Binder design against a phage tail assembly protein

The surface our binder covers is a mostly helical patch on a phage tail assembly protein from the Rhizobium/Agrobacterium group. Its middle is formed by two helices with exposed hydrophobic side chains, joined by a more polar loop. The binder is a 63-residue miniprotein with three helices.

Here is the target: MATVTVKKGATPSEEIVDDANRVVFETDKRGRRIGFRKMSMSMRRRLFKILSAEAGSKVQYVGLAAVAVCVTQINDDPISFPQTESEIDFLIDRLDDDGFEAVGAGMKKHFKIGETSGKVADEAKN

And here is the starting design: SLPEKLKANHKEFLEGLSREQLIIMKGMVENIRARLIAAGEKENSFDVKLATSFIKIVEGLLQ

Modelled complex:
């Protein structure tokens, strides 16, 4: 019988950027605490399936959906990953301008997403 | 600003897609862009410029 040896021995060089799995919070103008995370590869695949299956008509919508699916919590209400474009639409409406503003600022602050002056400094080459 | 945030969101989403998925997304947005132009949207309008930006991001990733 083969014994499956598992994972675990985290070393400094193998430490994956746990930052991608962390939930961070921002408070919007209405005082809601909004939890969100960085988009993972599996989340990208799930969003891709939803968008490619729908006759999605707006490029702007793709950008809003990409943020909305990263939201994990509003106040004490946990938010599951949406399964359909209708569920994404409902979440977009629930977030509203105030929620998107808070999450967008938080994405830039916590994950460096949306930095206008280009990218994070190129301290490391490829 | 909102337009820059949208472009960054597009890049973040697209960077993780496979080659085949990128080709599909490009085709979808090219169709959207063509429909906008056919409906009378100008090449410099917000929606057309955003679609063009999306396509450029995909092309850069595919090279």
């Amino acid at each position: 019988m083969a014994t499956v040896t598992v994972k675990k021995g985290a070393t400094p060089s193998e430490e994956i950027v746990d930052d991608a799995n962390r939930v961070v919070f921002e408070t919007d103008k209405r005082g809601r605490r909004i939890g969100f995370r960085k988009m993972s590869m599996s989340m990208r695949r799930r969003l891709f399936k939803i968008l490619s299956a729908e006759a999605g008509s707006k490029v702007q919508y793709v950008g809003l959906a990409a943020v909305a699916v990263c939201v994990t919590q509003i106040n004490d209400d946990p938010i599951s990953f949406p399964q359909t474009e209708s569920e994404i639409d409902f979440l977009i409406d629930r977030l509203d301008d105030d929620g998107f503003e808070a999450v967008g600022a938080g994405m830039k602050k916590h994950f460096k997403i949306g930095e206008t002056s280009g990218k994070v400094a190129d301290e490391a080459k490829n | 600003s909102l337009p820059e945030k949208l472009k960054a969101n597009h890049k973040e989403f697209l960077e993780g897609l496979s080659r085949e998925q990128l080709i599909i997304m490009k085709g979808m947005v090219e169709n959207i862009r063509a429909r906008l132009i056919a409906a009378g949207e100008k090449e410099n309008s917000f929606d057309v410029k955003l679609a063009t930006s999306f396509i450029k991001i995909v092309e850069g990733l595919l090279q």

At the outset, the binder's first helix runs across the target from Leu64 and Val67 to Arg44 and Phe48. Its second helix covers target Phe48 and Val59, and its third meets target Val59 and Gln60. All the structures and binding effects we discuss are computed predictions, and none comes from a laboratory measurement. Each variant makes one or more swaps in the best binder so far, which I call the working design.

We begin with p.Ile32Tyr, in the second helix, where isoleucine rests against target Ser57 and Val59. The variant is predicted to associate far less readily than the starting design. It has no reliable placement on the target, so we can only infer that a long aromatic side chain fits poorly beside this loop. We keep isoleucine.

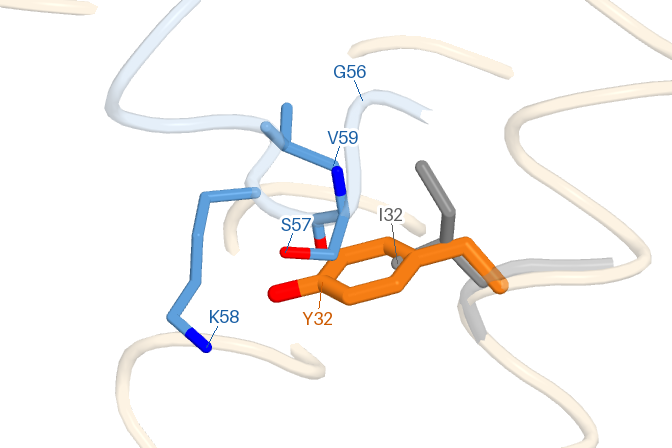
The p.Ile32Tyr swap is laid onto the earlier design's pose, with the old side chain in gray, the new one in orange, and target Gly56, Ser57, Lys58 and Val59 in blue. Throughout, dashed lines are the polar contacts of just the one model drawn; the text goes by what most predictions agree on, which may be fewer bonds.

One turn away is p.Met28Lys, replacing a methionine that only grazes target Leu51. Predicted affinity after this swap stands far above that of the working design. The lysine lies against target Ser52 and hydrogen-bonds to the backbone of Glu54, while binder Leu17 picks up target Arg44. Where a target helix gives way to a loop, backbone oxygens are often exposed, and lysine's amino group probably suits them as methionine cannot. We carry Lys28 forward.

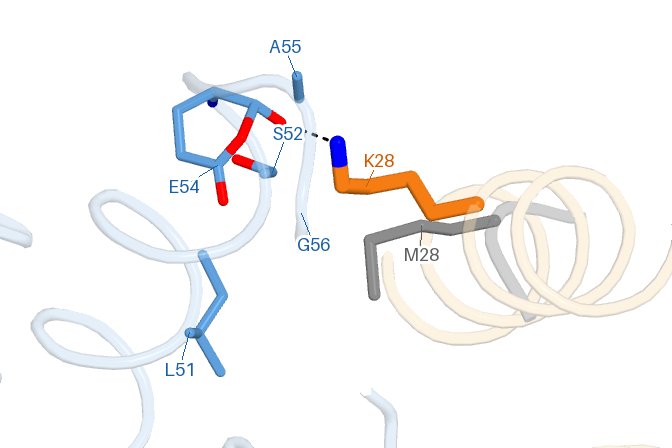
Here is p.Met28Lys beside target Leu51, Ser52, Glu54, Ala55 and Gly56.

Next comes p.Leu2Phe, at the start of the first helix, where leucine has no lasting contact with the target. Modelled binding strength seems about level with that of the working design. The ring does reach target Leu64, but this contact at the edge apparently adds little here, and the swap is set aside.

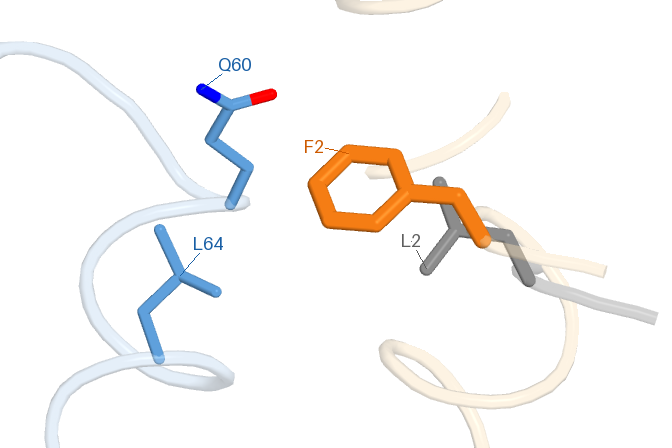
The p.Leu2Phe swap appears with target Gln60 and Leu64.

At the other end of that helix, p.Gly16Trp replaces a glycine that just brushes target Met41 and Arg44. The computed effect on binding is a large reduction. No dependable bound structure emerges. There may be no room for tryptophan, or the helix may need glycine's flexible backbone to turn into the loop. Glycine stays.

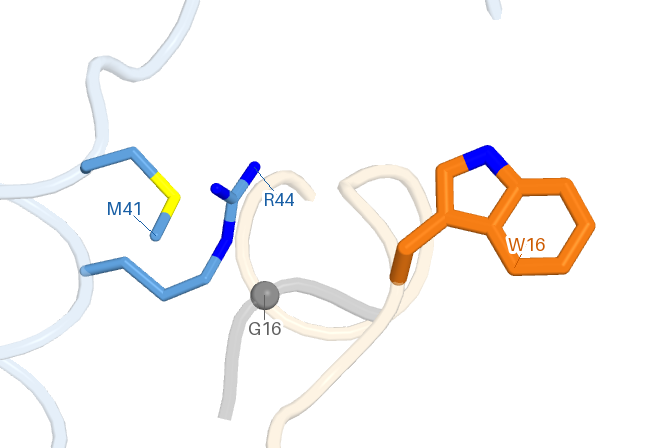
Laid onto the earlier design's pose, p.Gly16Trp is shown with target Met41 and Arg44.

Now, when it comes to p.Lys5Phe, we replace a first-helix lysine that has no steady partner on the target. Predicted binding gets much better. The phenylalanine settles against target Val67, Phe100 and Gly104, although binder Asn9 loses its hydrogen bond to the backbone of target Gly63. A glycine among hydrophobic residues can leave a shallow hollow, and covering it with a flat ring plausibly outweighs the lost bond. Phe5 joins Lys28 in the working design.

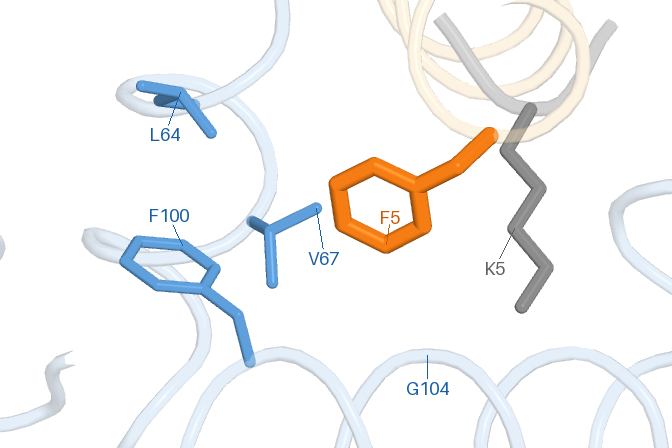
This view places p.Lys5Phe among target Leu64, Val67, Phe100 and Gly104.

The swap p.Phe13Trp takes us to the middle of the interface. Binder Phe13 nestles among target Arg44, Leu47, Phe48, Leu51 and Val62, and its backbone hydrogen-bonds to Arg44. The predicted effect is strongly unfavorable for binding. Tryptophan touches the same residues and hydrogen-bonds to the backbone of target Arg44, but binder Leu17 loses its contact with that arginine. So small a change in contacts hardly explains the result; perhaps the larger ring strains a site that phenylalanine already fills. We keep Phe13.

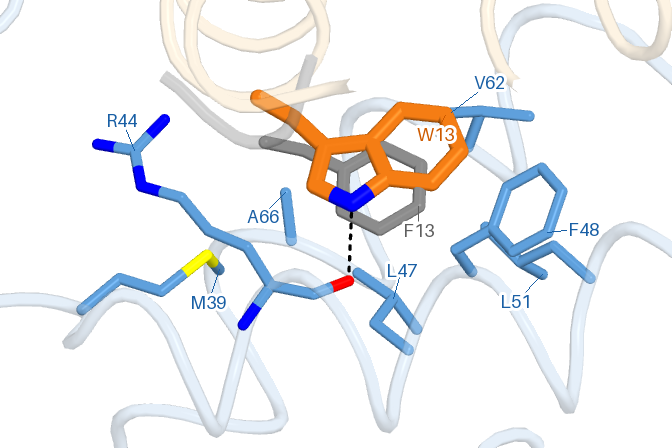
Around p.Phe13Trp we see target Arg44, Leu47, Phe48, Leu51 and Val62.

With p.Phe5Trp, we return to the ring that covers target Val67, Phe100 and Gly104. This variant is expected to associate less readily than the working design. Tryptophan keeps those partners and adds target Leu64, and binder Ile32 gains target Gly56. Touching more residues need not mean fitting better, and I would infer that phenylalanine's smaller, wholly nonpolar ring matches this patch more closely. Phe5 remains.

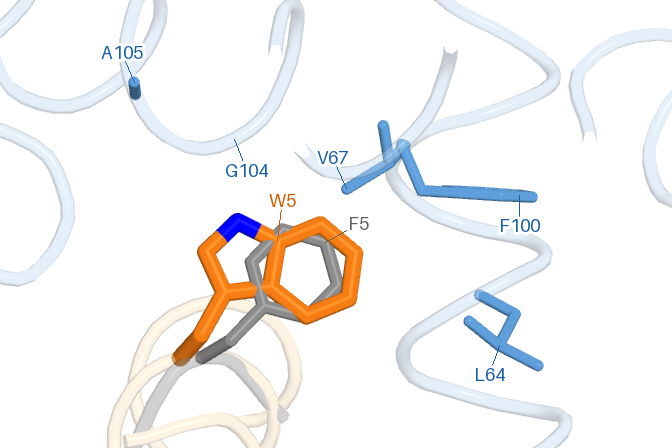
The p.Phe5Trp swap is drawn with target Leu64, Val67, Phe100, Gly104 and Ala105.

Now consider p.Phe5Trp + p.Phe54Asp. Binder Phe5 sits on the patch we just saw, while Phe54, in the third helix, leans on target Val59 and Val62. Computed affinity falls far below that of the working design, and the variant has no trustworthy bound arrangement. Since the tryptophan alone costs less, the aspartate probably adds damage by putting a charge against two valines, and it may also unsettle the binder's core. Neither swap is kept.

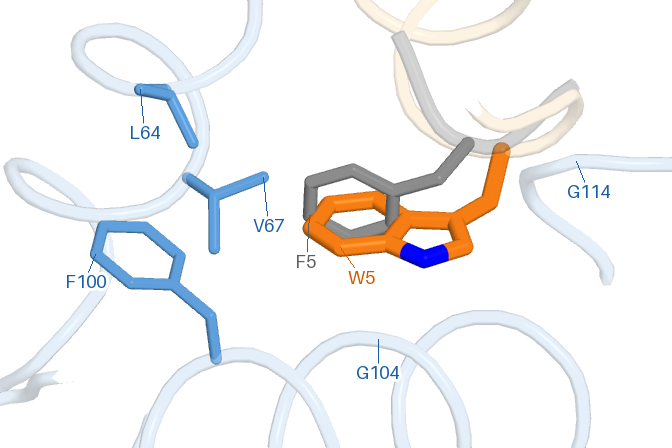
From this pair, p.Phe5Trp is shown with target Leu64, Val67, Phe100, Gly104 and Gly114.

Also in the third helix, p.Ala51Met replaces an alanine in only glancing contact with target Val59. Predicted binding strength looks far lower than for the working design. Methionine reaches target Gln60, but binder Leu6 loses that same residue, and binder His10 loses both its packing and its hydrogen bond with target Val59. The added bulk seems to disturb the seating of the first helix, so alanine stays.

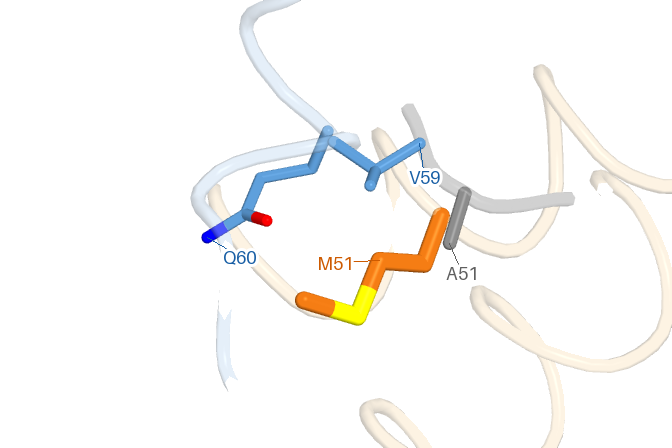
Here p.Ala51Met appears beside target Val59 and Gln60.

A turn earlier, p.Asp47Gly removes an aspartate that skims target Lys58. Judged against the working design, the modelled effect is a reduction in binding. Glycine makes no steady target contact, while binder Ile32 gains one with target Ser57. The contacts say little here: we may be losing a loose attraction between opposite charges, or glycine may be weakening the helix. We retain Asp47.

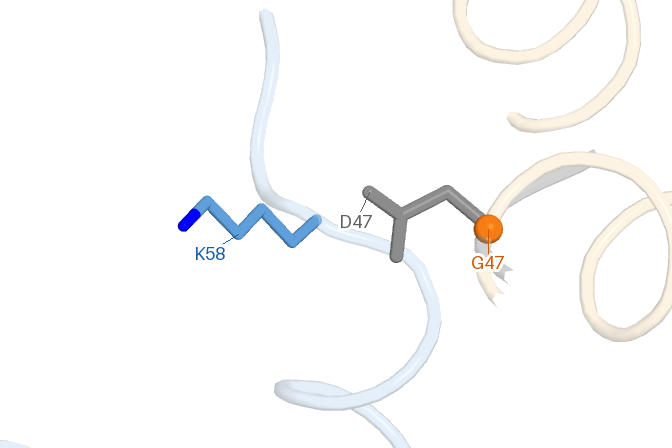
The p.Asp47Gly swap is shown with target Lys58.

Back in the first helix, p.Leu6Met changes a leucine that sits against target Gln60, Gly63 and Leu64. In the prediction, binding gets much worse. Methionine holds on to Leu64 alone. Both side chains are hydrophobic and similar in size, so shape is the likely difference, with branched leucine better filling the space over the target's glycine. Leu6 stays.

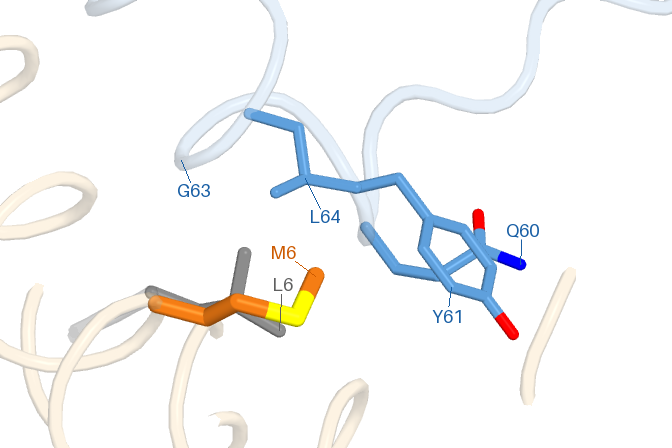
This view shows p.Leu6Met with target Gln60, Tyr61, Gly63 and Leu64.

Our next variant is p.Lys28Ser + p.Leu50Asn. In the working design, Lys28 touches target Ser52 and hydrogen-bonds to the backbones of Ser52 and Glu54, while the third helix's Leu50 covers target Val59 and Gln60. The pair comes out as highly unfavorable for predicted binding, with no convincing placement on the target. Serine may be too short to reach the loop, and asparagine too polar for the valine, but we cannot divide the blame. Both swaps are dropped.

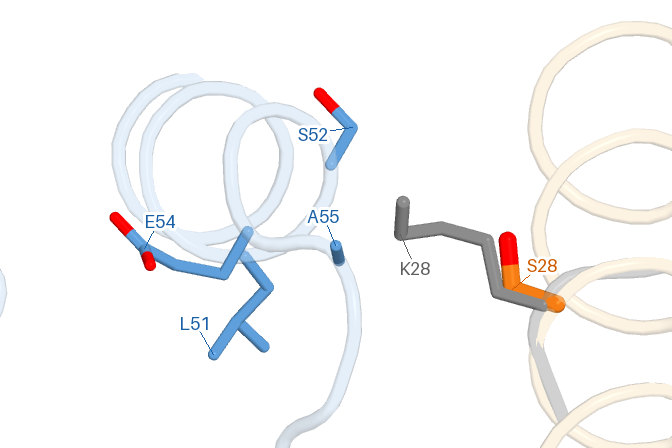
The p.Lys28Ser swap is laid onto the earlier design's pose, near target Leu51, Ser52, Glu54 and Ala55.

Take p.His10Lys + p.Ile24Val. In the first helix, His10 hydrogen-bonds to the backbones of target Val59 and Gly63 and rests on Val59 and Val62; in the second, Ile24 meets target Phe48. The variant is predicted to associate much less readily than the working design. Valine still meets Phe48, but lysine keeps only Val62, and binder Leu6 loses target Gln60 and Gly63. Binder Leu2, Phe5 and Phe13 pick up target Phe100, Met107 and Met39, respectively. This suggests that the first helix shifts without its histidine, though the valine may contribute too. We keep neither swap.

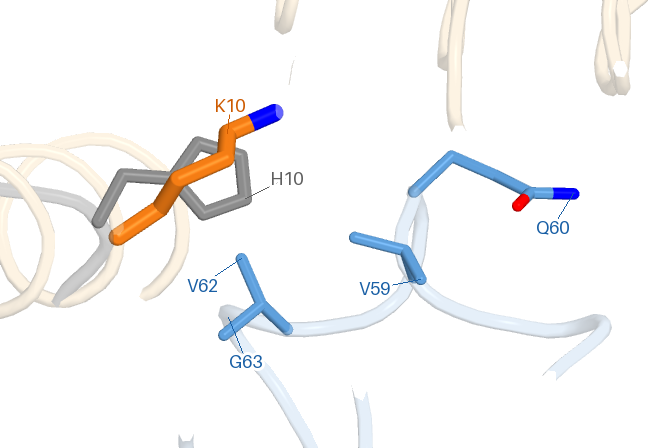
From this pair, p.His10Lys is drawn with target Val59, Gln60, Val62 and Gly63.

With p.Ala51Trp, we revisit the alanine that lightly brushes target Val59. Expected affinity stands far below that of the working design. There is no reliable complex to inspect, but the methionine and tryptophan results together suggest that this position has too little room for a large side chain. Ala51 remains.

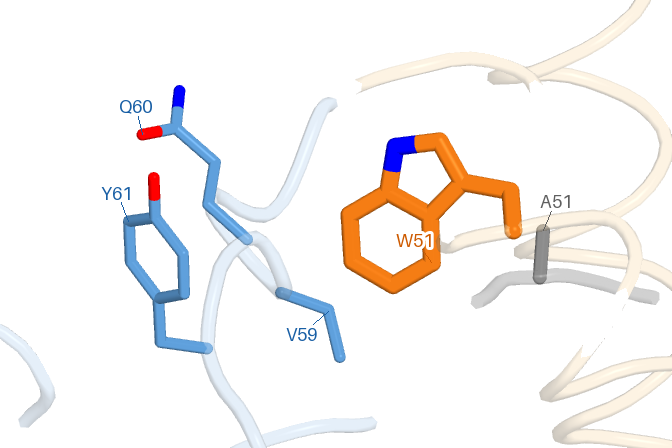
Laid onto the earlier design's pose, p.Ala51Trp appears with target Val59, Gln60 and Tyr61.

Early in the second helix, p.Gln21Met replaces a glutamine lying against target Phe48. Computed binding strength seems about the same as for the working design. Methionine keeps Phe48 and adds target Arg45. Presumably either long side chain covers this part of the ring adequately, and we stay with glutamine.

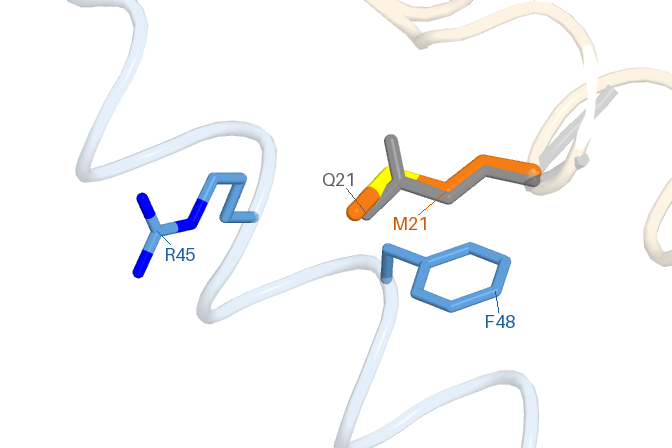
Here is p.Gln21Met beside target Arg45 and Phe48.

Now consider p.Leu2Phe + p.Gly60Lys, at opposite ends of the binder. Leu2 at this stage just grazes target Gln60, and binder Gly60, in the third helix, has no lasting target contact. The predicted effect on binding is an improvement. Phenylalanine lies against target Leu64, while the lysine finds no steady partner on the target. Lysine might help by stabilizing its helix, as it favors helices more than glycine does. But the earlier, neutral test of p.Leu2Phe lacks the neighboring Phe5, so we cannot credit either swap alone. Both are carried forward.

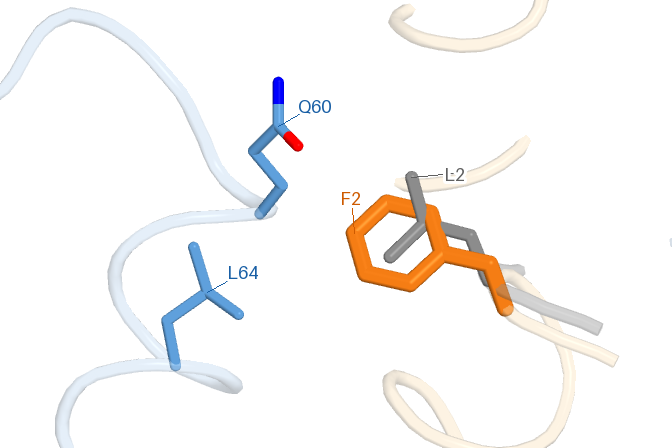
From this pair, p.Leu2Phe is shown with target Gln60 and Leu64.

The best design overall is therefore p.Leu2Phe + p.Lys5Phe + p.Met28Lys + p.Gly60Lys. It is predicted to bind far better than the starting design, and its interface is modelled with confidence.

Here is its sequence: SFPEFLKANHKEFLEGLSREQLIIMKGKVENIRARLIAAGEKENSFDVKLATSFIKIVEKLLQ

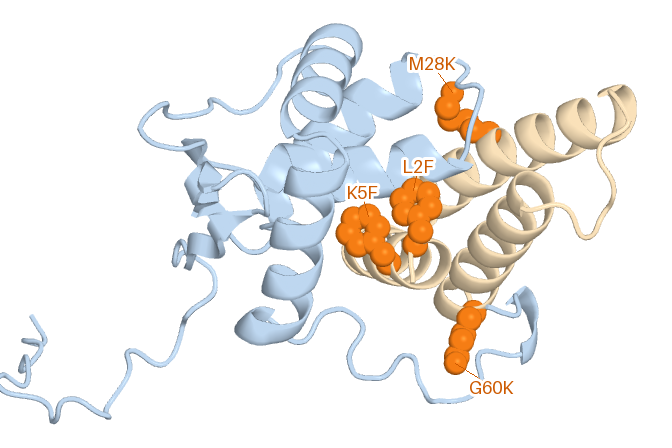
The whole final complex shows the target in pale blue and the binder in pale orange, with the side chains that differ from the start as orange spheres.

So what does this target want from a binder? The predictions favor a closely fitted first helix, with phenylalanine at position 5 over target Val67, Phe100 and Gly104, leucine at 6 over target Gly63, and phenylalanine at 13 among target Leu47, Phe48 and Leu51. Polar groups complete the fit: binder Lys28 reaches the backbone of the target's loop, His10 bonds to the backbone of the target helix that follows, and Glu12, untested here, forms a salt bridge with target Arg44.

The favored design also surrounds target Val59 with hydrophobic side chains at binder positions 29, 32, 50 and 54, and covers target Phe48 with positions 17, 21, 24 and 25, where 21 accepts glutamine or methionine. It keeps Asp47, and it has Phe2 and Lys60 as a pair. The predictions argue against bulky replacements at binder positions 16, 32 and 51, tryptophan at 5 or 13, methionine at 6 and, less certainly, polar side chains at 50 and 54. They favor filling unused surface with matching chemistry while leaving the snug contacts as they are.